# Fitting a minibinder to the strands and loops of a bacterial galectin

A phenylalanine sat on a loop of our target, a bacterial galectin, beside strands that presented leucine, valines and a lysine. Facing it was an 84-residue minibinder. Every structure and binding outcome here was predicted by computation, and none was measured.

The target sequence: MNITEFLSHLESHSEKTLLLVLPDGGFIPAHFHITEVGHVKKNFIDCGGTRRSTESCLLQTWTADDTDHRLVAGKLSMIFGKAGDVLPHHDLPVEIEFEDFSVSQFPVTEAQVKGDVLVFQLGLKHTDCLAKELCLPGVCGPAPKVNLLGCAPGSGCC

The starting binder: GIEEELRRAFREPPERGEEEFLIDVYAILAMRLPPKKAQAIFEEVRAVFRERRARAEEGERSYEELLRRAIEVFARHGIYVEPQ

A model of the two together, with the target as the first chain:
Amino acid sequence: MNITEFLSHLESHSEKTLLLVLPDGGFIPAHFHITEVGHVKKNFIDCGGTRRSTESCLLQTWTADDTDHRLVAGKLSMIFGKAGDVLPHHDLPVEIEFEDFSVSQFPVTEAQVKGDVLVFQLGLKHTDCLAKELCLPGVCGPAPKVNLLGCAPGSGCC
Amino acid sequence: GIEEELRRAFREPPERGEEEFLIDVYAILAMRLPPKKAQAIFEEVRAVFRERRARAEEGERSYEELLRRAIEVFARHGIYVEPQ
């Protein structure tokens, strides 16, 4: 879900309380705060030597001892309004950062309205070898249409 | 209140399955209870449904029995959602 879609849900349900569902069916605690709205850009070289880049909008959640706190959708929408020059555009995928045992990031996948609550479903991110065609011929998924430069045997790639 | 909302959720079984029901339950609890209590009750209810999933391969409990066991979880926390 990109920023445009995420904001559309917030603005359509501005008075509703936000809840976040983890991929395992648990919940981020209902008294969470959004403490950061950030632009994350990762520039890297994959194991085939191809230069690549990924970007997201990352929302950091944080919980304290103010257990009566509830985040209303309209308030998060206003916080986005203050993030104007931090976010280069609204096509960025929205991700949620949450700390329980460790700090993890989750893409927002779906929105549901449940009475006075707006629920966002969180998904999973997966690691992958972007040049697996070169590292594991015939074992990887569908062959890429692009010409990937070699991940040599013994390179530590894959 | 909370008991009436939970009774409604129990009478109208979710068309989209147990994940949708559990979302409904948590939404009710989180809006009415302190977060630690809401989380604790929710996790107990969710554990009842995990047991169903684990037993599907050995023999099945009816969905009605899982809901009855969930009612027992609520009763242990002073929440009475028994029919009528």
């Amino acid at each position: 879900m990109n920023i445009t879609e995420f904001l559309s849900h917030l603005e359509s349900h501005s008075e509703k309380t936000l809840l976040l569902v983890l991929p395992d069916g648990g919940f981020i605690p209902a008294h969470f705060h959004i403490t950061e709205v950030g632009h994350v850009k990762k520039n890297f070289i994959d194991c085939g030597g191809t230069r690549r880049s990924t970007e997201s909008c990352l929302l950091q959640t944080w919980t304290a001892d103010d257990t009566d706190h509830r985040l209303v959708a309209g308030k998060l929408s206003m916080i986005f309004g203050k993030a104007g020059d931090v976010l280069p555009h609204h096509d960025l995928p929205v991700e949620i950062e949450f700390e329980d045992f460790s700090v993890s990031q989750f893409p927002v996948t779906e929105a549901q309205v449940k009475g006075d609550v707006l629920v966002f479903q969180l998904g999973l991110k997966h690691t992958d070898c972007l040049a697996k065609e070169l590292c594991l011929p015939g074992v990887c998924g569908p062959a890429p249409k692009v010409n990937l430069l070699g991940c040599a045997p013994g390179s530590g790639c894959c | 209140g909370i008991e009436e909302e939970l009774r409604r959720a129990f009478r109208e079984p979710p068309e989209r399955g147990e994940e949708e029901f559990l979302i409904d339950v948590y939404a009710i609890l989180a809006m009415r209870l302190p977060p630690k209590k809401a989380q604790a009750i929710f996790e107990e209810v969710r554990a009842v449904f995990r047991e169903r999933r684990a037993r599907a391969e050995e023999g099945e409990r009816s969905y009605e029995e899982l809901l009855r066991r969930a009612i027992e979880v609520f009763a242990r926390h002073g929440i009475y959602v028994e029919p009528q």

That phenylalanine was the target's Phe27. The binder's second helix lay against it and across the target's Leu19, Val21, Lys114, Val117 and Val119, while the third helix followed the neighbouring loops. Each variant was made from the best design so far, which we will call the template.

## The third helix and the hydrophobic patch

We begin with K36L, at a third-helix lysine that had no lasting contact with the target. For K36L, predicted binding was lower. The leucine found no partner either, so the contacts did not explain the loss.

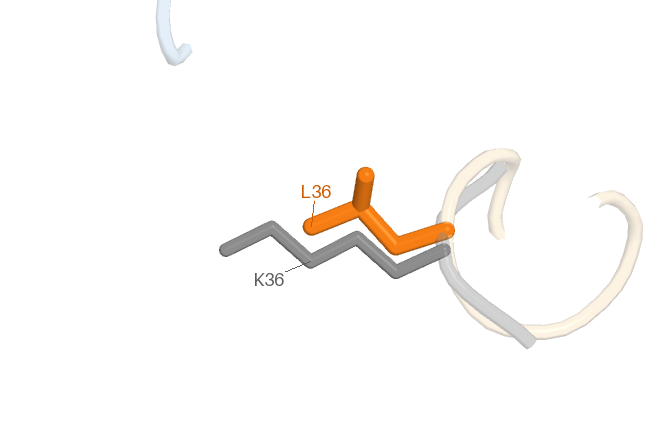
K36L is shown with the old side chain gray and the new one orange; target residues, blue in these close-ups, were too distant to draw. These views use one predicted model apiece and draw its polar contacts as dashes; only those that persist from model to model count as bonds in the text.

Next came E20N/M31D/F42R. The binder's Glu20 had formed a salt bridge with target Lys114, its Met31 had rested on target Thr17 and Val117, and its Phe42 on target Phe27. Here the changes sharply lowered predicted binding, and no reliable bound arrangement emerged. Putting charges against largely nonpolar surfaces was a likely cause, though no single change could be blamed.

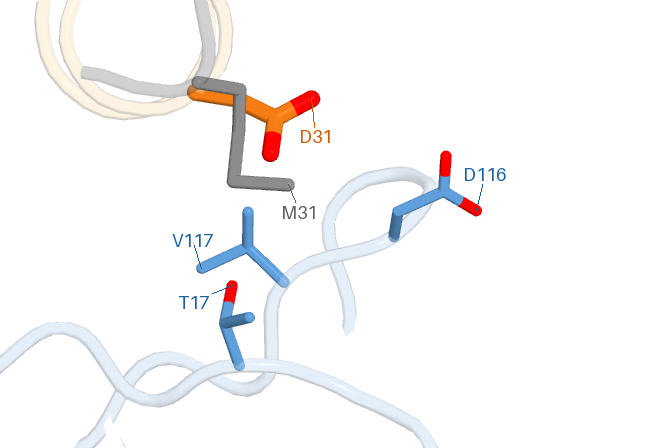
M31D is shown with target Thr17, Asp116 and Val117.

In D24I/F42Y/R46I, the binder's Asp24 had paired with target Lys114, and its Phe42 had touched target Phe27. Its Arg46 had held the target's own Asp24 by both charge and backbone, while lying against target Gly25. The prediction: binding deteriorated versus the template.

The isoleucines still touched target Lys114 and Gly25, and the tyrosine added a hydrogen bond to that glycine's backbone. These contacts, and new polar ones elsewhere, apparently did not repay the lost salt bridges.

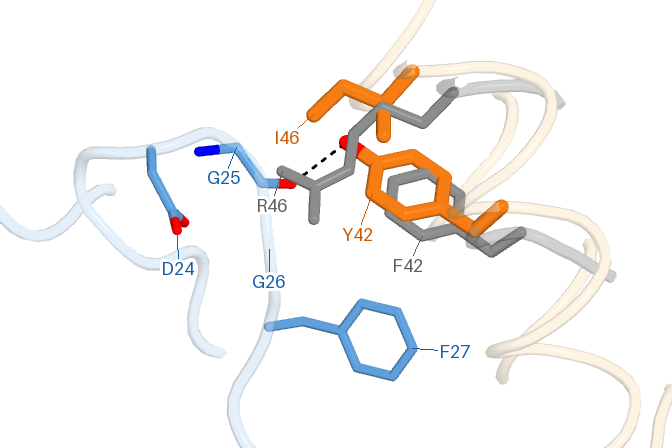
F42Y and R46I are shown beside the target loop from Asp24 to Phe27.

D24N/Y26E altered the second helix, where the aspartate had paired with target Lys114 and the tyrosine had covered target Leu19 and Phe27. Modelled affinity, with the template as reference, decreased greatly. The binder could not be placed with confidence, plausibly because a salt bridge was gone and a carboxylate now faced a greasy patch.

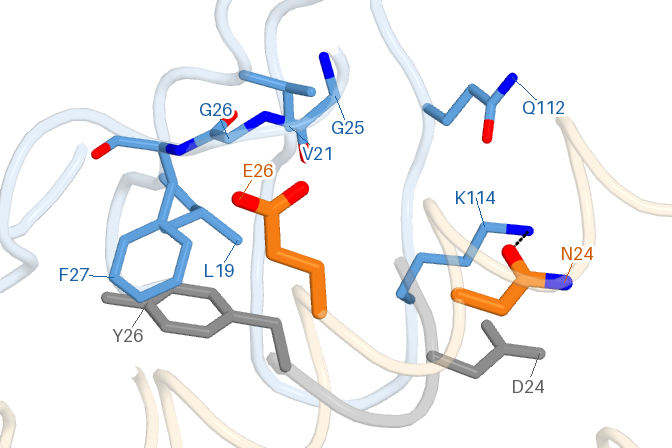
Y26E and D24N are shown with target residues including Leu19, Phe27 and Lys114.

## The histidine loop and its surroundings

P35S replaced a proline at the start of the third helix that had leaned on target His31 and Thr67. For P35S, predicted binding was higher, and this variant became the template.

The serine kept those neighbours and hydrogen-bonded to target His31 and the backbones of target Ala30 and Thr67. The binder's Tyr26 also reached target Ala30, and its Arg16 paired with target Glu110. Serine offered a hydroxyl and a backbone NH, both absent from proline, which probably suited this polar corner.

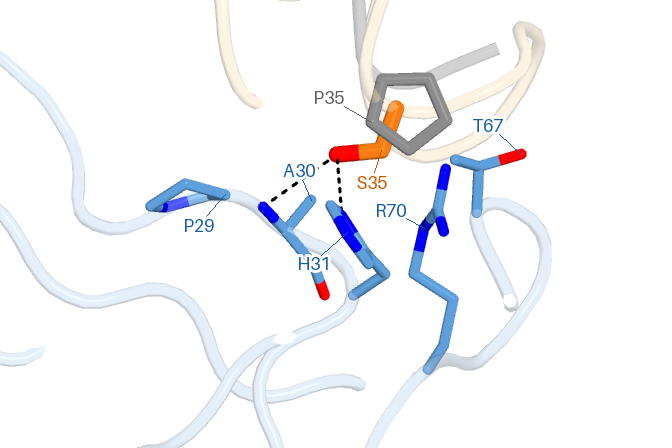
P35S is shown among target Pro29, Ala30, His31, Thr67 and Arg70.

Then came Y26W/L33D/R46L. The tyrosine had touched target Leu19, Phe27 and Ala30, the loop leucine's backbone had bonded to target Arg70, and the arginine had held target Asp24. Here the changes greatly lowered expected binding.

The tryptophan extended onto target Pro29 without tyrosine's hydrogen bond, the aspartate only grazed target Arg70, and the new leucine settled on target Phe27. The binder's Ser35 also lost its bonds to target Ala30 and His31. Extra nonpolar contact seemed a poor exchange for that polar network.

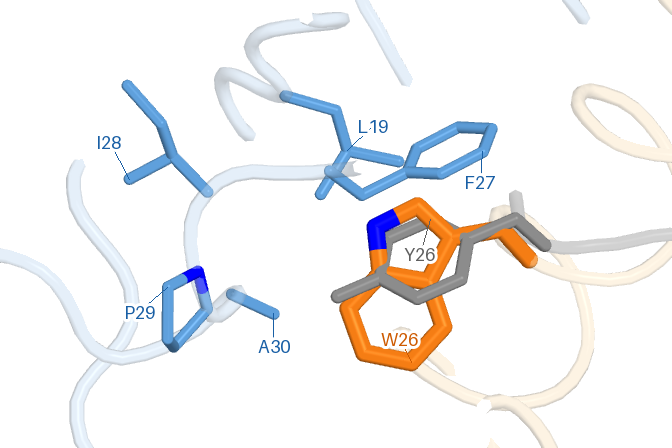
Y26W is shown with target Leu19 and the loop from Phe27 to Ala30.

E20Y/Y26I/S35F replaced the glutamate paired with target Lys114, the tyrosine spanning target Leu19, Phe27 and Ala30, and the serine bonded around target His31. The computed result: binding deteriorated severely.

The binder shifted. Its Tyr20 merely brushed target Gln112 and Lys114, its Ile26 retained only target Phe27, and its Phe35 lay on target Phe27 and Pro29. Its Ile23 also left target Val21 and Phe27, suggesting that the new shapes could not support the earlier seating.

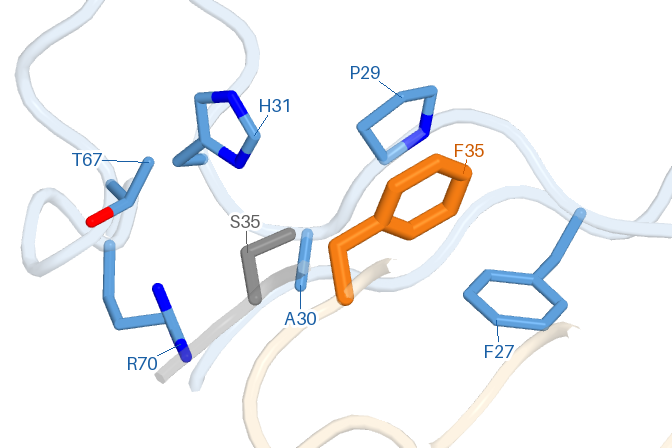
S35F is shown with target residues including Phe27, Pro29, His31 and Thr67.

In E20Y/M31S/Q39S, the glutamate had paired with target Lys114, the methionine had covered target Thr17 and Val117, and the third-helix glutamine had bonded to the backbone of target Phe27. Predicted affinity decreased steeply relative to the template. No trustworthy complex emerged, perhaps because the salt bridge was removed and the serines were too short to reach the old partners.

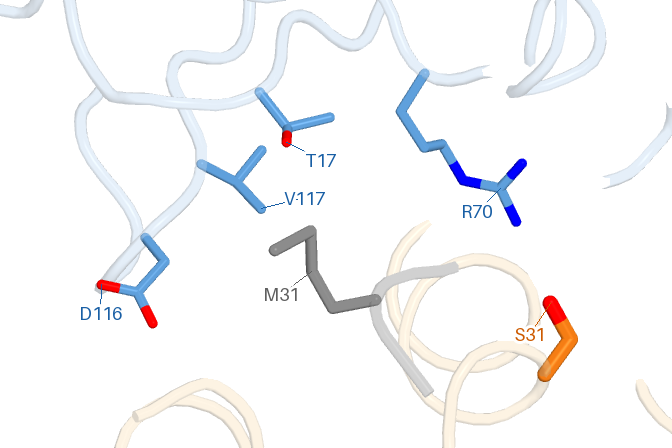
M31S, with the variant laid onto the earlier design's pose, is shown with target Thr17, Arg70, Asp116 and Val117.

## The strand lysine and the periphery

E20Q/Q39H revisited the binder's salt bridge to target Lys114 and its hydrogen bond to the backbone of target Phe27. For this pair, modelled binding was higher, and both changes joined P35S in the template.

The new glutamine hydrogen-bonded to target Lys114, so a charge was apparently unnecessary at position 20. The histidine only skimmed target Phe27 and Pro29, and the binder's Arg16 lost its salt bridge. The contacts gave no clear reason for the gain, and neither change was tested alone.

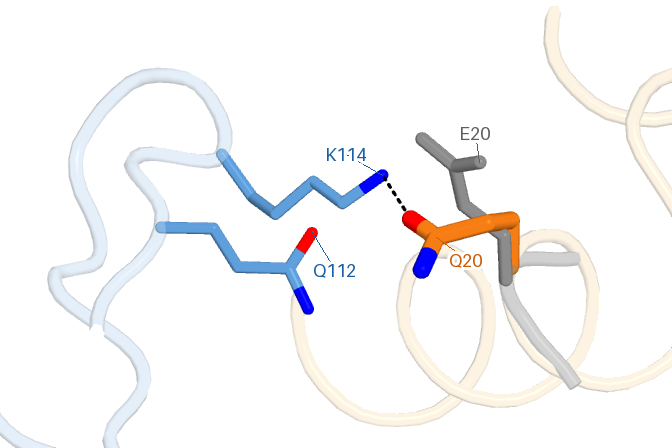
E20Q is shown with target Gln112 and Lys114.

P83L changed a loop proline near the binder's C terminus, with no regular partner on the target. Here the change kept predicted binding about steady, and it was not carried forward. The leucine was equally unengaged, which probably explained the indifference.

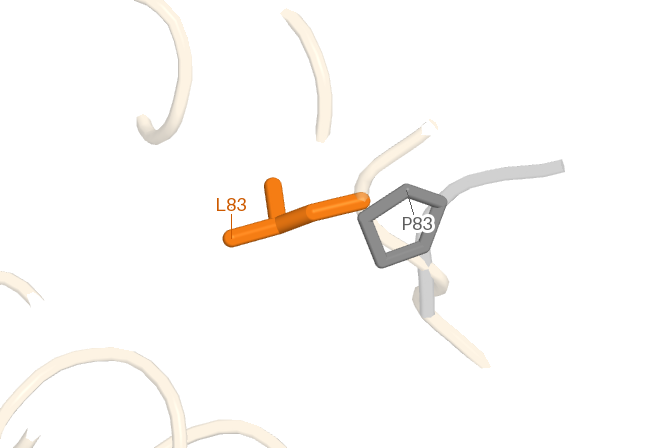
P83L is shown with no target residue near enough to draw.

In D24E/A30L/R46K, the aspartate had paired with target Lys114 and the arginine with target Asp24. The second-helix alanine had sat on target Leu19, its backbone bonded to target Arg70. The prediction: binding deteriorated greatly versus the template.

The leucine touched target Leu19 and Ala30, but the glutamate scarcely met target Lys114 and the lysine found no stable partner. The binder's Tyr26 lost target Ala30, although its Ser35 gained hydrogen bonds. Preserving charge had not preserved the salt bridges, and the bulkier leucine may have nudged the helix out of place.

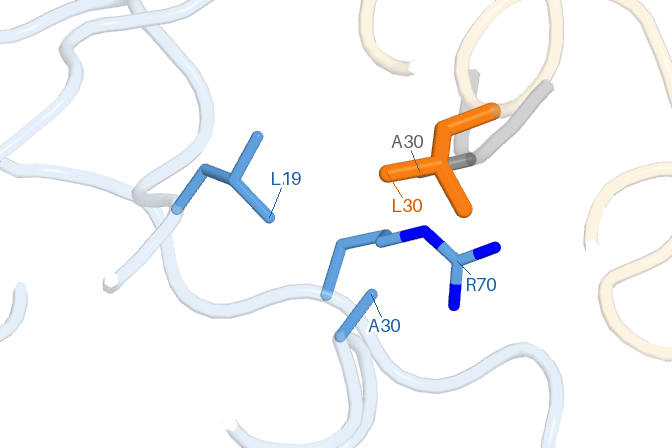
A30L is shown with target Leu19, Ala30 and Arg70.

E19A trimmed a second-helix glutamate that made no persistent target contact. Computed affinity following E19A decreased relative to the template. The alanine made none either, leaving this loss unexplained by the interface.

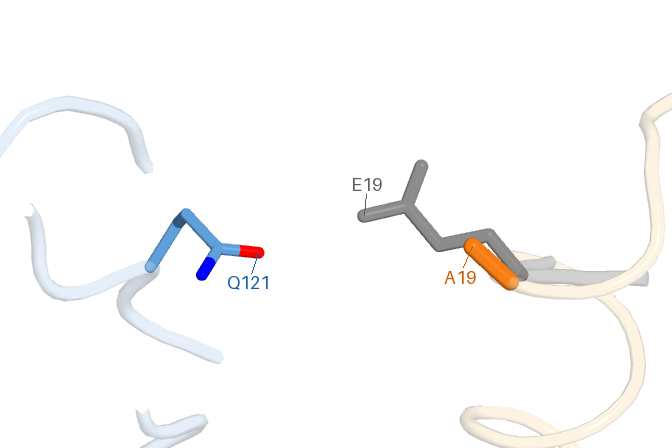
E19A is shown with target Gln121.

## The rims at target Asp116 and Thr67

M31R/S35N replaced the methionine on target Thr17 and Val117 and the serine bonded to target Ala30, His31 and Thr67. For these changes, expected binding was lower.

The asparagine preserved much of the serine's bonding, but the arginine made only glancing contact with target Asp116, and the binder's Ala30 came off target Leu19. Lost nonpolar packing was a plausible cause, although the asparagine could have contributed.

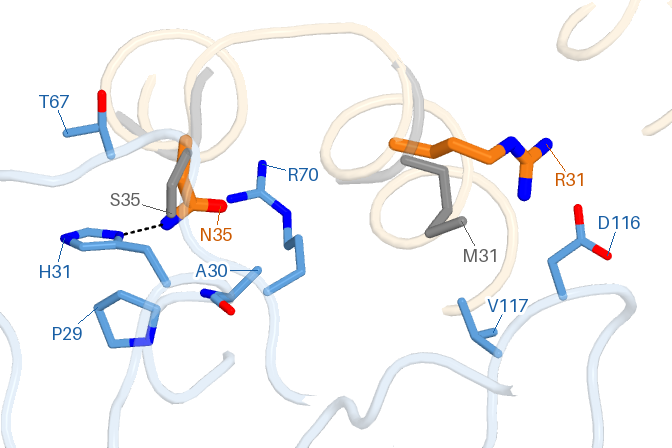
S35N and M31R are shown with target residues including His31, Thr67, Asp116 and Val117.

A27R enlarged a second-helix alanine that had nestled against target Val117. Here the change lowered modelled binding. The arginine touched target Lys114 and Val117 and formed a salt bridge with target Asp116, yet the binder's Ala30 again left target Leu19. Making room for the long side chain may have cost more than the salt bridge returned.

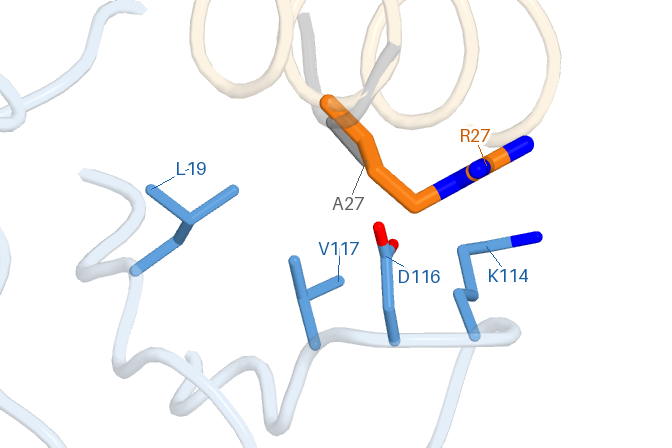
A27R is shown with target Leu19, Lys114, Asp116 and Val117.

E15F/Q20E/Y26R changed an unengaged loop glutamate, the glutamine bonded to target Lys114, and the tyrosine on target Leu19, Phe27 and Ala30. The computed result: binding deteriorated drastically, with no dependable placement of the binder. Earlier templates had accommodated glutamate at position 20, so suspicion fell mainly on arginine facing the hydrophobic patch, though that change was not isolated.

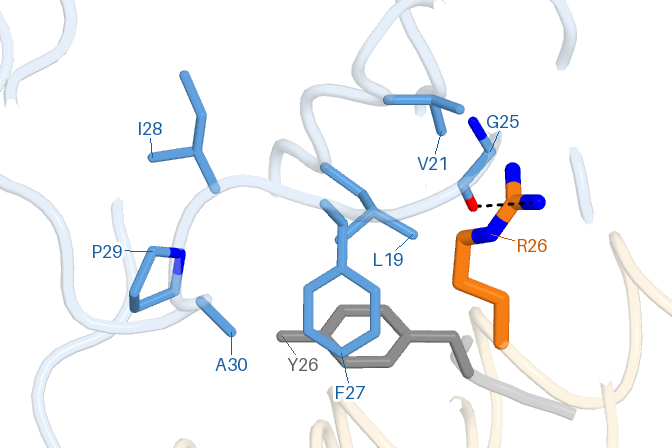
Y26R is shown with target residues including Leu19, Val21, Phe27 and Ala30.

In K36L/R53Y/E57G, the lysine by now rested on target Thr67, while the arginine and glutamate lay in a loop without sustained target contact. Predicted affinity increased over the template, and all three changes were kept.

The leucine still touched target Thr67, and the new loop residues stayed unengaged, so the contacts did not account for the gain. K36L alone had lowered predicted binding in the starting design. The difference could have come from the altered template or from the accompanying changes.

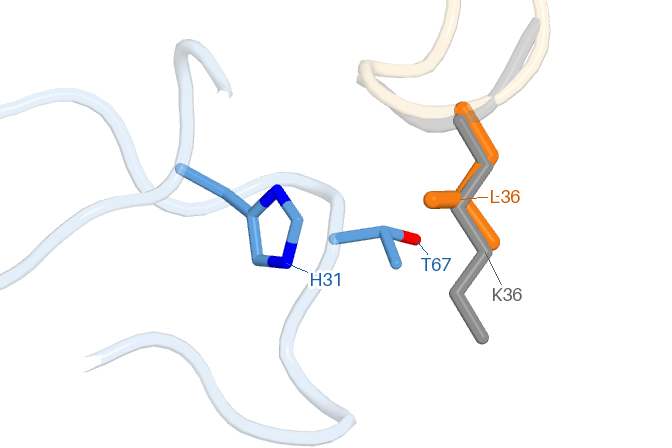
K36L is shown with target His31 and Thr67.

## The whole interface

The best design carried E20Q/P35S/K36L/Q39H/R53Y/E57G. Its predicted binding was far better than at the start, and its interface was modelled with confidence.

The final binder: GIEEELRRAFREPPERGEEQFLIDVYAILAMRLPSLKAHAIFEEVRAVFRERYARAGEGERSYEELLRRAIEVFARHGIYVEPQ

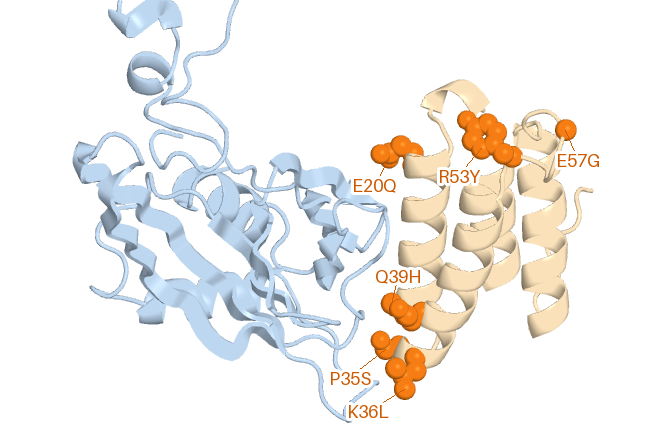
The final complex is shown with the target pale blue, the binder pale orange, and side chains that differ from the start as orange spheres.

So what did this target want? The predictions favored a close-fitting nonpolar face. The binder's Ile23, Tyr26 and Phe42 gathered around target Phe27, with the tyrosine also bonding to the backbone of target Ala30. The binder's Met31 and its small Ala27 and Ala30 lay against the strands.

Around that face, the predictions favored well-placed polar groups. Serine at binder position 35, beside target His31 and Thr67, was the only change that helped when made alone. The binder's Asp24 and Gln20 held target Lys114, and its Arg46 held target Asp24. Every variant that replaced binder Asp24, Tyr26, Met31, Phe42 or Arg46 fared worse, though always with other changes present.

The things to avoid, by these predictions, were charges facing the hydrophobic patch, bulk where the alanines sat, and trading the rim's hydrogen bonds and salt bridges for more nonpolar surface.